Antibody replacements against a tetratricopeptide repeat protein

A tyrosine stands on one of the target's helices, just ahead of a run of loop residues rich in acidic side chains, and both antibody chains reach it in the starting model. The target is a tetratricopeptide repeat protein from Pseudomonadota, possibly a single domain of it, and the binder is an antibody Fv.

Target sequence: MRNWPQESKQALRLLAAARYFLPEALDCPADLERGYHTALRLGECPAALDALEQIGYLHSGHETEAHFWKELYYAAQQMGLPEHALRYQEQIRIISAMLRMQG

Starting antibody: VH: DVQLVESGGGLVQPGGSRKLSCSASGFDFEDHGMHWVRQAPEKGLEWVAYIDVIGEVQYYADTVKGRFTISRDDPKNTLFLQMTSLRSEDTAMYYCVRRRSSSSDDDRDFWGQGTTLTVSS VL: DIVMTQATSSVPVTPGESVSISCRSSKSLVINNGTNYLYWFLQRPGQSPQLLIYRASNRASGVPDRFSGSGSGTAFTLTISRLEAEDVGVYYCMQLYENPETFGAGTKLELK

Predicted complex (target, then binder):
Amino acid sequence: MRNWPQESKQALRLLAAARYFLPEALDCPADLERGYHTALRLGECPAALDALEQIGYLHSGHETEAHFWKELYYAAQQMGLPEHALRYQEQIRIISAMLRMQG
Amino acid sequence: DVQLVESGGGLVQPGGSRKLSCSASGFDFEDHGMHWVRQAPEKGLEWVAYIDVIGEVQYYADTVKGRFTISRDDPKNTLFLQMTSLRSEDTAMYYCVRRRSSSSDDDRDFWGQGTTLTVSS
Amino acid sequence: DIVMTQATSSVPVTPGESVSISCRSSKSLVINNGTNYLYWFLQRPGQSPQLLIYRASNRASGVPDRFSGSGSGTAFTLTISRLEAEDVGVYYCMQLYENPETFGAGTKLELK
């Protein structure tokens, strides 16, 4: 039941770590955050990734958000999800450009 | 009612070790990341450590990294802080904290009453 | 780490008066949608800290409407109108904009 392959366990750790780079008390739907927690507990990486992606889109303009999207990028790579990885890379680019403009 | 009760403080010599406990009740402990925050007379409030909802990830303040370990026992609704290589600057009241979270409808932070650690020769 | 500064360490007060407490951050705490990750706590004598205001201007459950928060970016104010004796204690600001969370040094309200 909890006998995950090593790659799946690495993805799960990346998904658990990503949430730390967004404010814990951010204002988002309770069902979304609960869904993320449940998915983590069950080792359901795709569901956890989907929930985190939605939480991330609710929160923008935060410098440490690049670390959040990087964790999702690596998780998507580990999970073999190239279209997800491309979306997260674009978020990283957007945040980096914003930070350079602000100086 | 949400309740957090810390224990395990007291007087310790420099270089010593101590394990703090926090007993949680009144909420689903497994649904929350948990924090330790300390309060020293001259330094005020300082965040110490965080552990995520599944206990897979832990983060520490630079001042305690390598010396303190946060852990959780969800079946027992208990949070721990294992402290080693204690220094006089670790003297503080230690609080167990559950932050306001969107996974809960409660808009309040919850803090325990604290347990005092005194590191003195 | 973000440094939170409360320039005033102590304010003598009289019940009934209006009091403002200031807090500044070393980095902007506002995100694109206008949300400020700034929090105010009250620690009454002998008690643990209690959340008063979250996200700069929202009162936590059970907090009287005489408490109000304002400000944005790097400068924030907590205002207490018609202060009551039970409002004495130490007021802390805290940021949750980025980890680690950090606190101001506190502003103590004391009866004259």

All structures here are computed, and so is every judgment of whether a replacement strengthens, weakens or maintains binding; nothing is measured. Residues are numbered sequentially along each chain, not by an antibody scheme. Each design is built on and compared with the template, the best design so far, beginning with the starting antibody.

What does heavy-chain R99G do in CDR-H3?

Result: It is computed to be strongly unfavorable. Arg99 only grazes target Glu24, yet with glycine the complex cannot be modelled reliably. So faint a contact explains little; the arginine may also support the loop's shape or offset nearby negative charge.

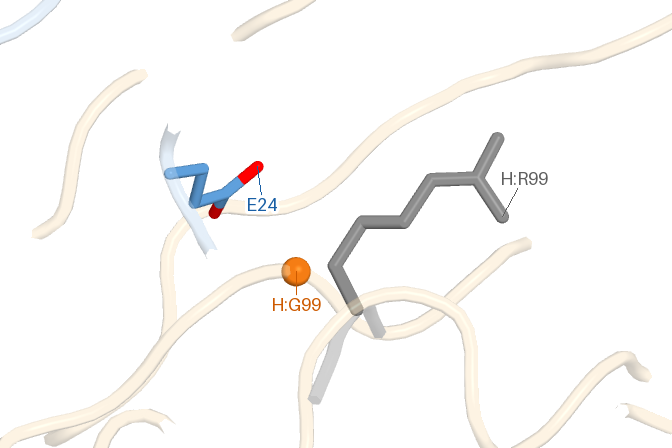
Heavy-chain R99G laid onto the template's pose near target Glu24, with the old side chain gray, the new one orange and target residues blue. Only one of the repeated predictions is pictured each time, with dashes for its possible hydrogen bonds; only those that persist from model to model count as bonds in the text.

How does the antibody fare with heavy-chain D31Q in CDR-H1 and S103Q in CDR-H3?

Result: It ranks about level, and the template stays. Gln31 keeps the backbone hydrogen bond to target His37 but loses the aspartate's salt bridge to Arg41. Gln103 lies against target Glu33 and Arg34 and hydrogen-bonds to His37, giving up the serine's backbone bond to Arg34. Gains and losses may cancel.

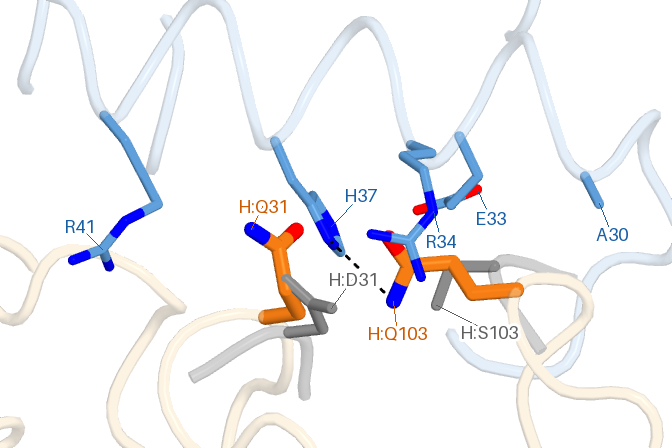
Heavy-chain D31Q and S103Q with target Glu33, Arg34, His37 and Arg41.

What follows from heavy-chain I54R in CDR-H2 together with S101T in CDR-H3?

Result: The pair ranks far lower, with no dependable binding geometry. Ile54 nestles against target Ala16, Leu40 and Arg41, while Ser101 just brushes Glu24. A long cation seems ill suited to a partly nonpolar patch that already has an arginine, though neither replacement is tested alone.

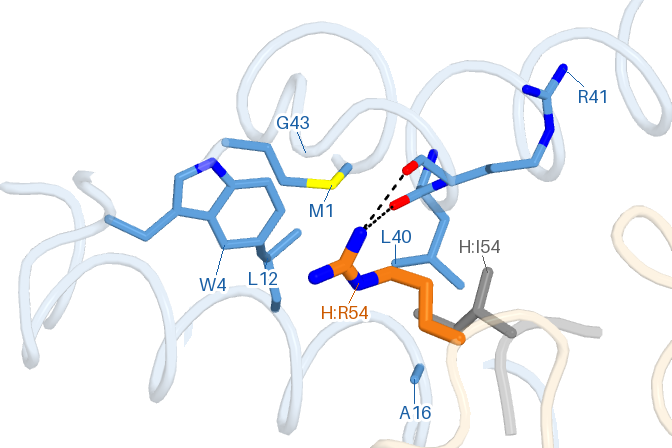
Heavy-chain I54R with target Trp4, Ala16, Leu40 and Arg41.

What happens with light-chain Y37W in CDR-L1 and N99Y in CDR-L3?

Result: The design underperforms badly in silico and yields no trustworthy complex. In the template, Tyr37 rests on target Pro23 and Leu26, and Asn99 touches Tyr20 and hydrogen-bonds to its backbone. Both replacements add bulk, so crowding at either site is plausible.

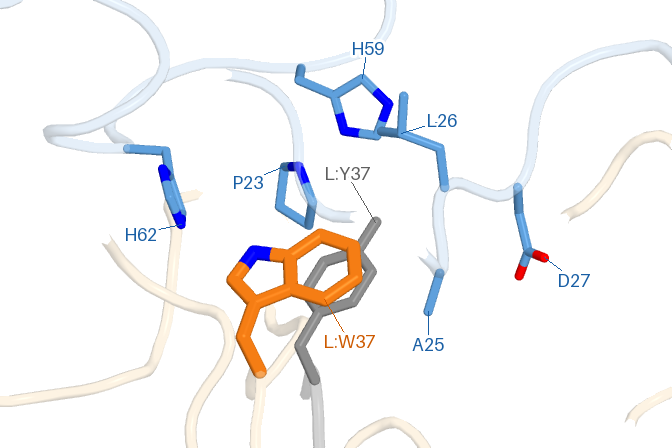
Light-chain Y37W with target Pro23, Leu26, Asp27 and His59.

How does heavy-chain S102K in CDR-H3 compare?

Result: Predicted binding is essentially unchanged, so the template stands. Ser102 touches target Cys28 and hydrogen-bonds to Glu33, whereas lysine forms a salt bridge with Asp27. One acidic partner is apparently traded for another of similar value.

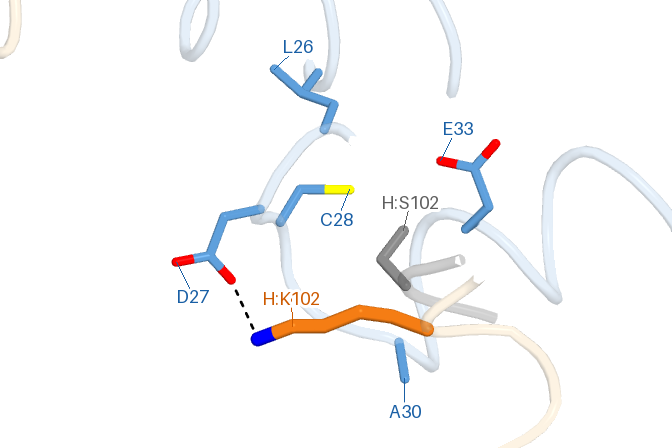
Heavy-chain S102K with target Asp27, Cys28 and Glu33.

What is the effect of light-chain I31L in CDR-L1?

Result: The ranking hardly moves, and the replacement is not kept. Isoleucine leans on target His62; leucine reaches His59 as well. Either aliphatic shape seems to suit these rings, and the added contact brings no evident benefit.

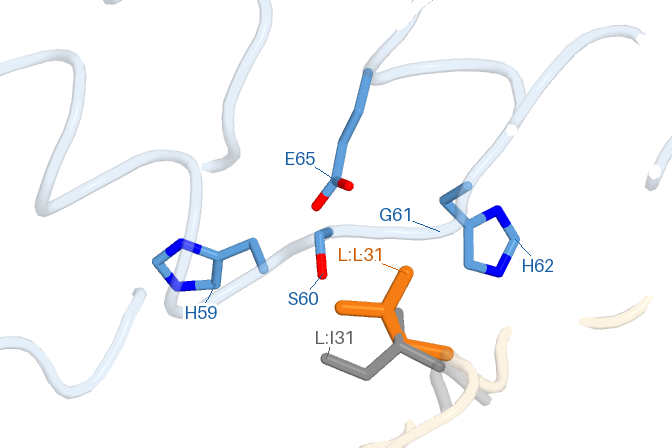
Light-chain I31L with target His59 and His62.

What comes of heavy-chain V53E and G55P, both in CDR-H2?

Result: The pair is predicted to stabilize the complex and becomes the template. Val53 simply touches target His37, while Glu53 hydrogen-bonds to it and lies along Leu40. Position 55 has no lasting target contact before or after, though proline may stiffen the loop; the credit cannot be divided. Elsewhere, light-chain Thr35 gains a hydrogen bond to target Asp27, and heavy-chain Asp31 loses its backbone bond to His37.

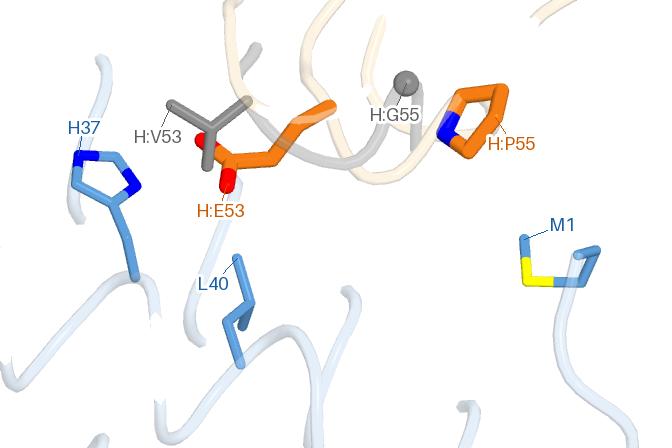
Heavy-chain V53E and G55P with target His37 and Leu40.

Where do light-chain R55V in CDR-L2 and N99L in CDR-L3 leave the design?

Result: It ranks far lower, and no credible arrangement of the complex emerges. In this template Arg55 only skims target Leu26, and Asn99 sits against Tyr20. Losing a cation near the acidic loop could matter, as could losing the small polar amide, which both N99L and N99Y remove. Neither cause is isolated.

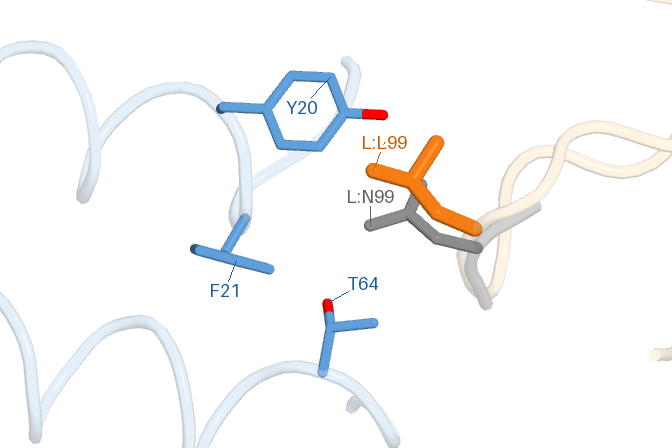
Light-chain N99L laid onto the template's pose, with target Tyr20, Phe21 and Thr64.

What do heavy-chain S101R in CDR-H3 and light-chain Y39K in CDR-L1 do together?

Result: They outperform the template in silico, and both are carried forward. Ser101 hydrogen-bonds to target Glu33; arginine stretches along Glu33 and His37 and hydrogen-bonds to the histidine. Lys39 just reaches target Ala25, where the tyrosine has no consistent contact. Heavy-chain Asp31 gains a salt bridge to target Arg2 as heavy-chain Glu30 loses one to Arg41. Added positive charge may suit this acidic region, but the separate contributions are unknown.

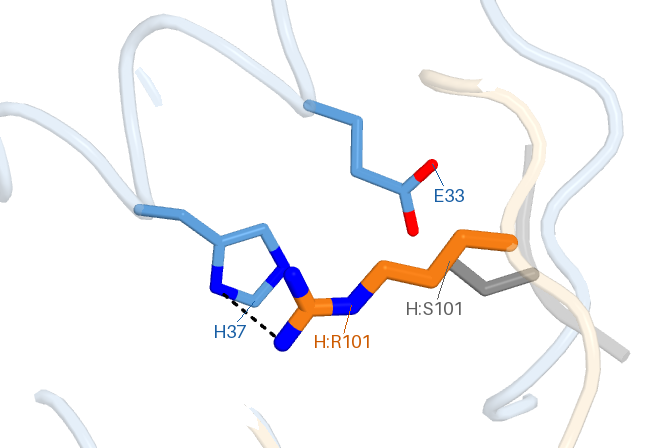
Heavy-chain S101R with target Glu33 and His37.

What about heavy-chain E56K in CDR-H2 with R100F in CDR-H3?

Result: The combination is computed to be strongly unfavorable, leaving the binding mode uncertain. Glu56 lies against target Arg13, and Arg100 against Ala25. Lysine would put like charges together at Arg13, while phenylalanine removes a charge near the acidic loop. This design alone cannot say which matters.

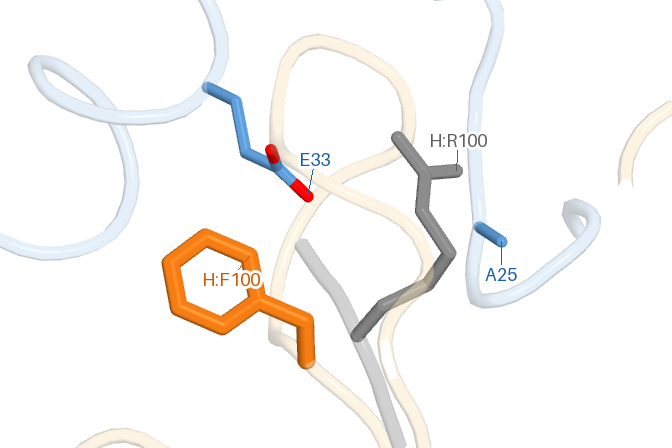
Heavy-chain R100F laid onto the template's pose, with target Ala25 and Glu33.

How does light-chain Y97F in CDR-L3 fare?

Result: It is computed to be neutral and is not adopted. Phenylalanine keeps the tyrosine's contact with target His62 and adds a hydrogen bond to it through the antibody backbone. The hydroxyl appears dispensable.

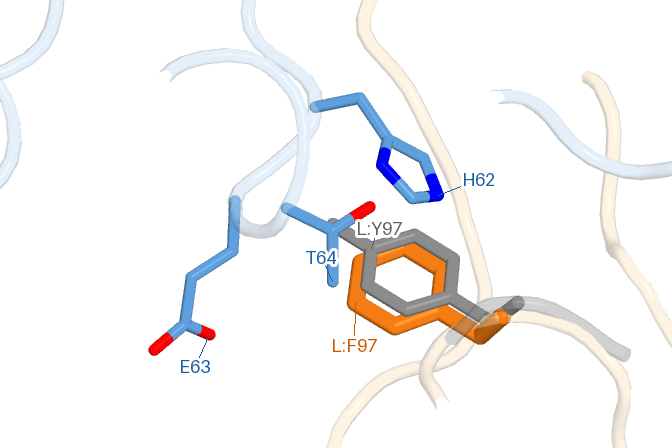
Light-chain Y97F with target His62, Glu63 and Thr64.

What do heavy-chain H35K in CDR-H1 and V57L in CDR-H2 bring?

Result: The design ranks alongside the template, which remains in place. Lys35 turns the histidine's hydrogen bond with target Glu24 into a salt bridge. Leu57 keeps the valine's contacts with target Ala16 and Ala17 but loses Arg13. Heavy-chain Arg99 and Arg100 now come near target Arg19, and heavy-chain Arg101 loses its bond to His37, which may offset any gain.

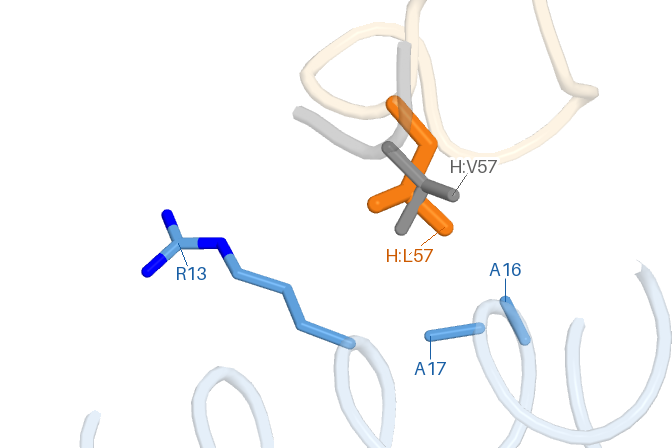
Heavy-chain V57L with target Arg13, Ala16 and Ala17.

What happens when heavy-chain Y50K in CDR-H2 accompanies light-chain Y97F?

Result: The pair is predicted to destabilize the complex severely. Lys50 gives up the tyrosine's contact with target Tyr20 for a salt bridge to Glu24, and heavy-chain Glu53 slips off target Leu40. Phe97 still meets target His62. Since Y97F alone is neutral on this template, Y50K is the likely cause: an ion pair seems a poor substitute for the aromatic contact.

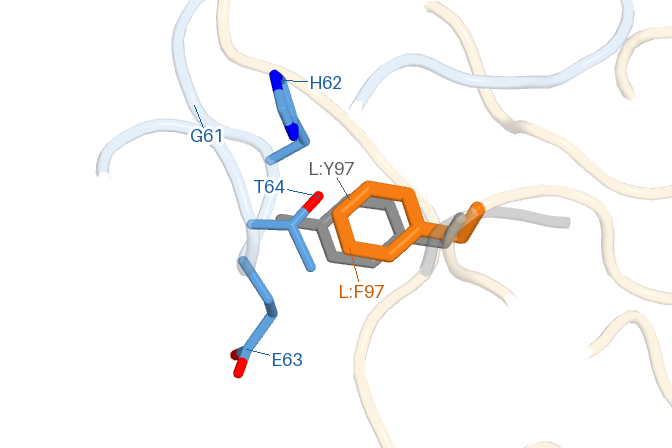
Light-chain Y97F with target Gly61, His62, Glu63 and Thr64.

How do heavy-chain E53N in CDR-H2 and R99Y in CDR-H3 compare?

Result: They underperform by a wide margin in silico, with no reliable placement on the target. Glu53 bonds to target His37 and touches Leu40; asparagine is shorter and uncharged. Arg99 lies against target Glu24, and tyrosine cannot match its charge. The R99G outcome makes losing that arginine a plausible cause, though E53N may contribute.

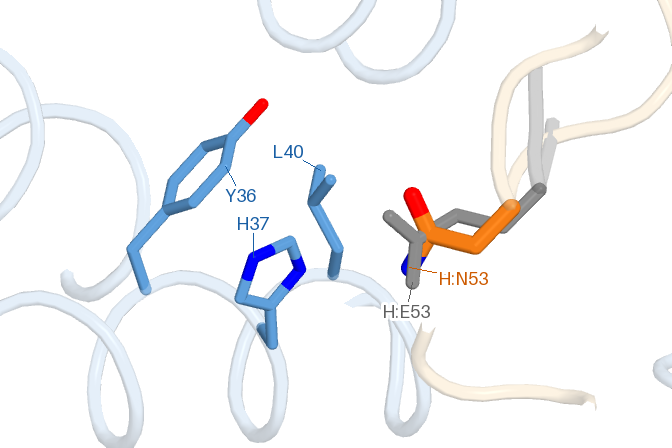
Heavy-chain E53N with target Tyr36, His37 and Leu40.

What is the outcome of heavy-chain E53G with light-chain Y97T?

Result: The design ranks far lower, and its modelled complex is unconvincing. Glycine removes the side chain that reaches target His37 and Leu40. Threonine removes the ring that both tyrosine and phenylalanine present to target His62. Either loss of surface could be responsible.

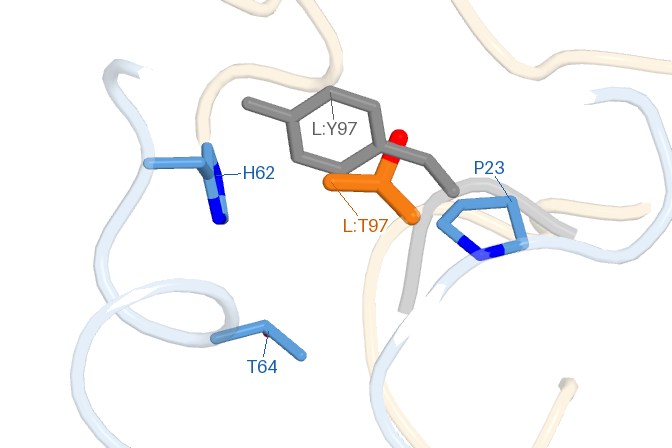
Light-chain Y97T with target Pro23, His62 and Thr64.

What does heavy-chain R100F do by itself?

Result: It is computed to be favorable and enters the template. Phenylalanine touches target Ala25 as arginine does, and may suit that small nonpolar side chain better. Nearby, heavy-chain Arg99 gains a salt bridge to target Glu24, and light-chain Tyr37 and Arg55 gain hydrogen bonds to the target backbone at Asp27 and Ala25, respectively, although Arg55 loses its salt bridge to Asp27. This points to E56K as the trouble in the earlier pairing.

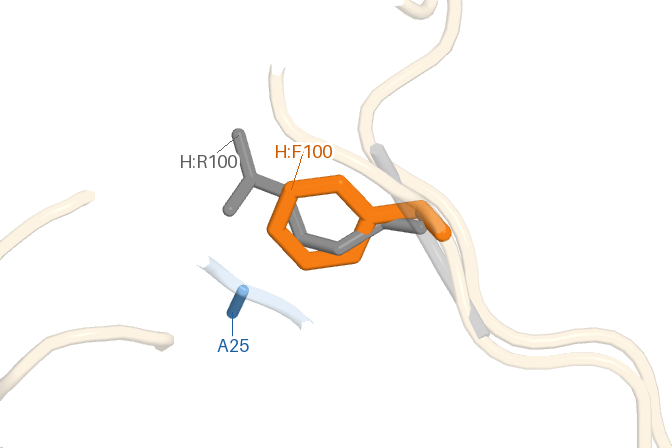
Heavy-chain R100F with target Ala25.

What follows from heavy-chain Y50H and Y59M in CDR-H2?

Result: The pair is predicted to destabilize the complex greatly. Both new side chains still touch target Tyr20, as the tyrosines do. Light-chain Leu96 loses target Pro23, but salt bridges to target Arg41 and Asp27 return. The contacts do not explain so large a drop; perhaps histidine and methionine enclose Tyr20 less snugly.

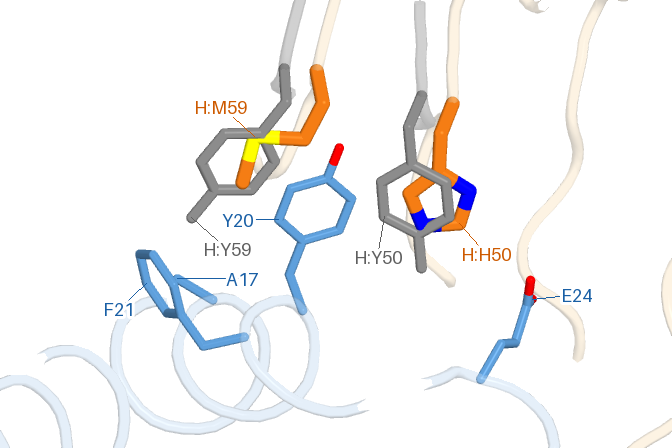
Heavy-chain Y50H and Y59M with target Ala17, Tyr20, Phe21 and Glu24.

The best design overall carries heavy-chain V53E, G55P, R100F and S101R with light-chain Y39K. It ranks far higher than the start, and its interface is predicted with confidence.

Final antibody: VH: DVQLVESGGGLVQPGGSRKLSCSASGFDFEDHGMHWVRQAPEKGLEWVAYIDEIPEVQYYADTVKGRFTISRDDPKNTLFLQMTSLRSEDTAMYYCVRRFRSSSDDDRDFWGQGTTLTVSS VL: DIVMTQATSSVPVTPGESVSISCRSSKSLVINNGTNYLKWFLQRPGQSPQLLIYRASNRASGVPDRFSGSGSGTAFTLTISRLEAEDVGVYYCMQLYENPETFGAGTKLELK

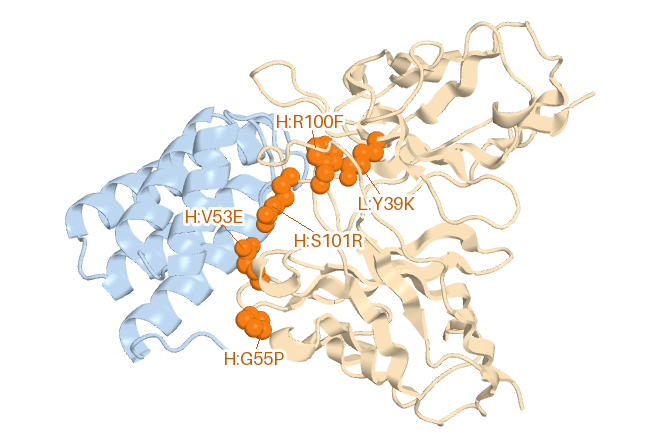
The final complex, with the target pale blue, the antibody pale orange and side chains that differ from the start as orange spheres.

Around target Tyr20, the predictions favor tyrosines at heavy-chain 50 and 59 and, less certainly, asparagine at light-chain 99. At target Glu24 and Ala25, they favor heavy-chain Arg99 beside a nonpolar Phe100, with heavy-chain His35 as a hydrogen-bond partner for the acid. Light-chain Thr35, Tyr37 and Arg55 supply further hydrogen bonds along that target loop.

At target His37, they favor long hydrogen-bonding side chains, heavy-chain Glu53 and Arg101, although these arrive with heavy-chain Pro55 and light-chain Lys39, respectively. Heavy-chain Ile54 provides a nonpolar contact for target Ala16 and Leu40, and heavy-chain Glu56 an acid beside Arg13. Target His62 accepts either tyrosine or phenylalanine at light-chain 97, and either isoleucine or leucine at light-chain 31.

The predictions argue against removing heavy-chain Arg99, putting positive charge beside the target's arginines at heavy-chain 56 and probably 54, and trading the aromatic contact with target Tyr20 for a salt bridge. New salt bridges from heavy-chain 35 or 102 bring no computed gain in the designs that have them, so an added charge pair is not enough reason to keep a replacement.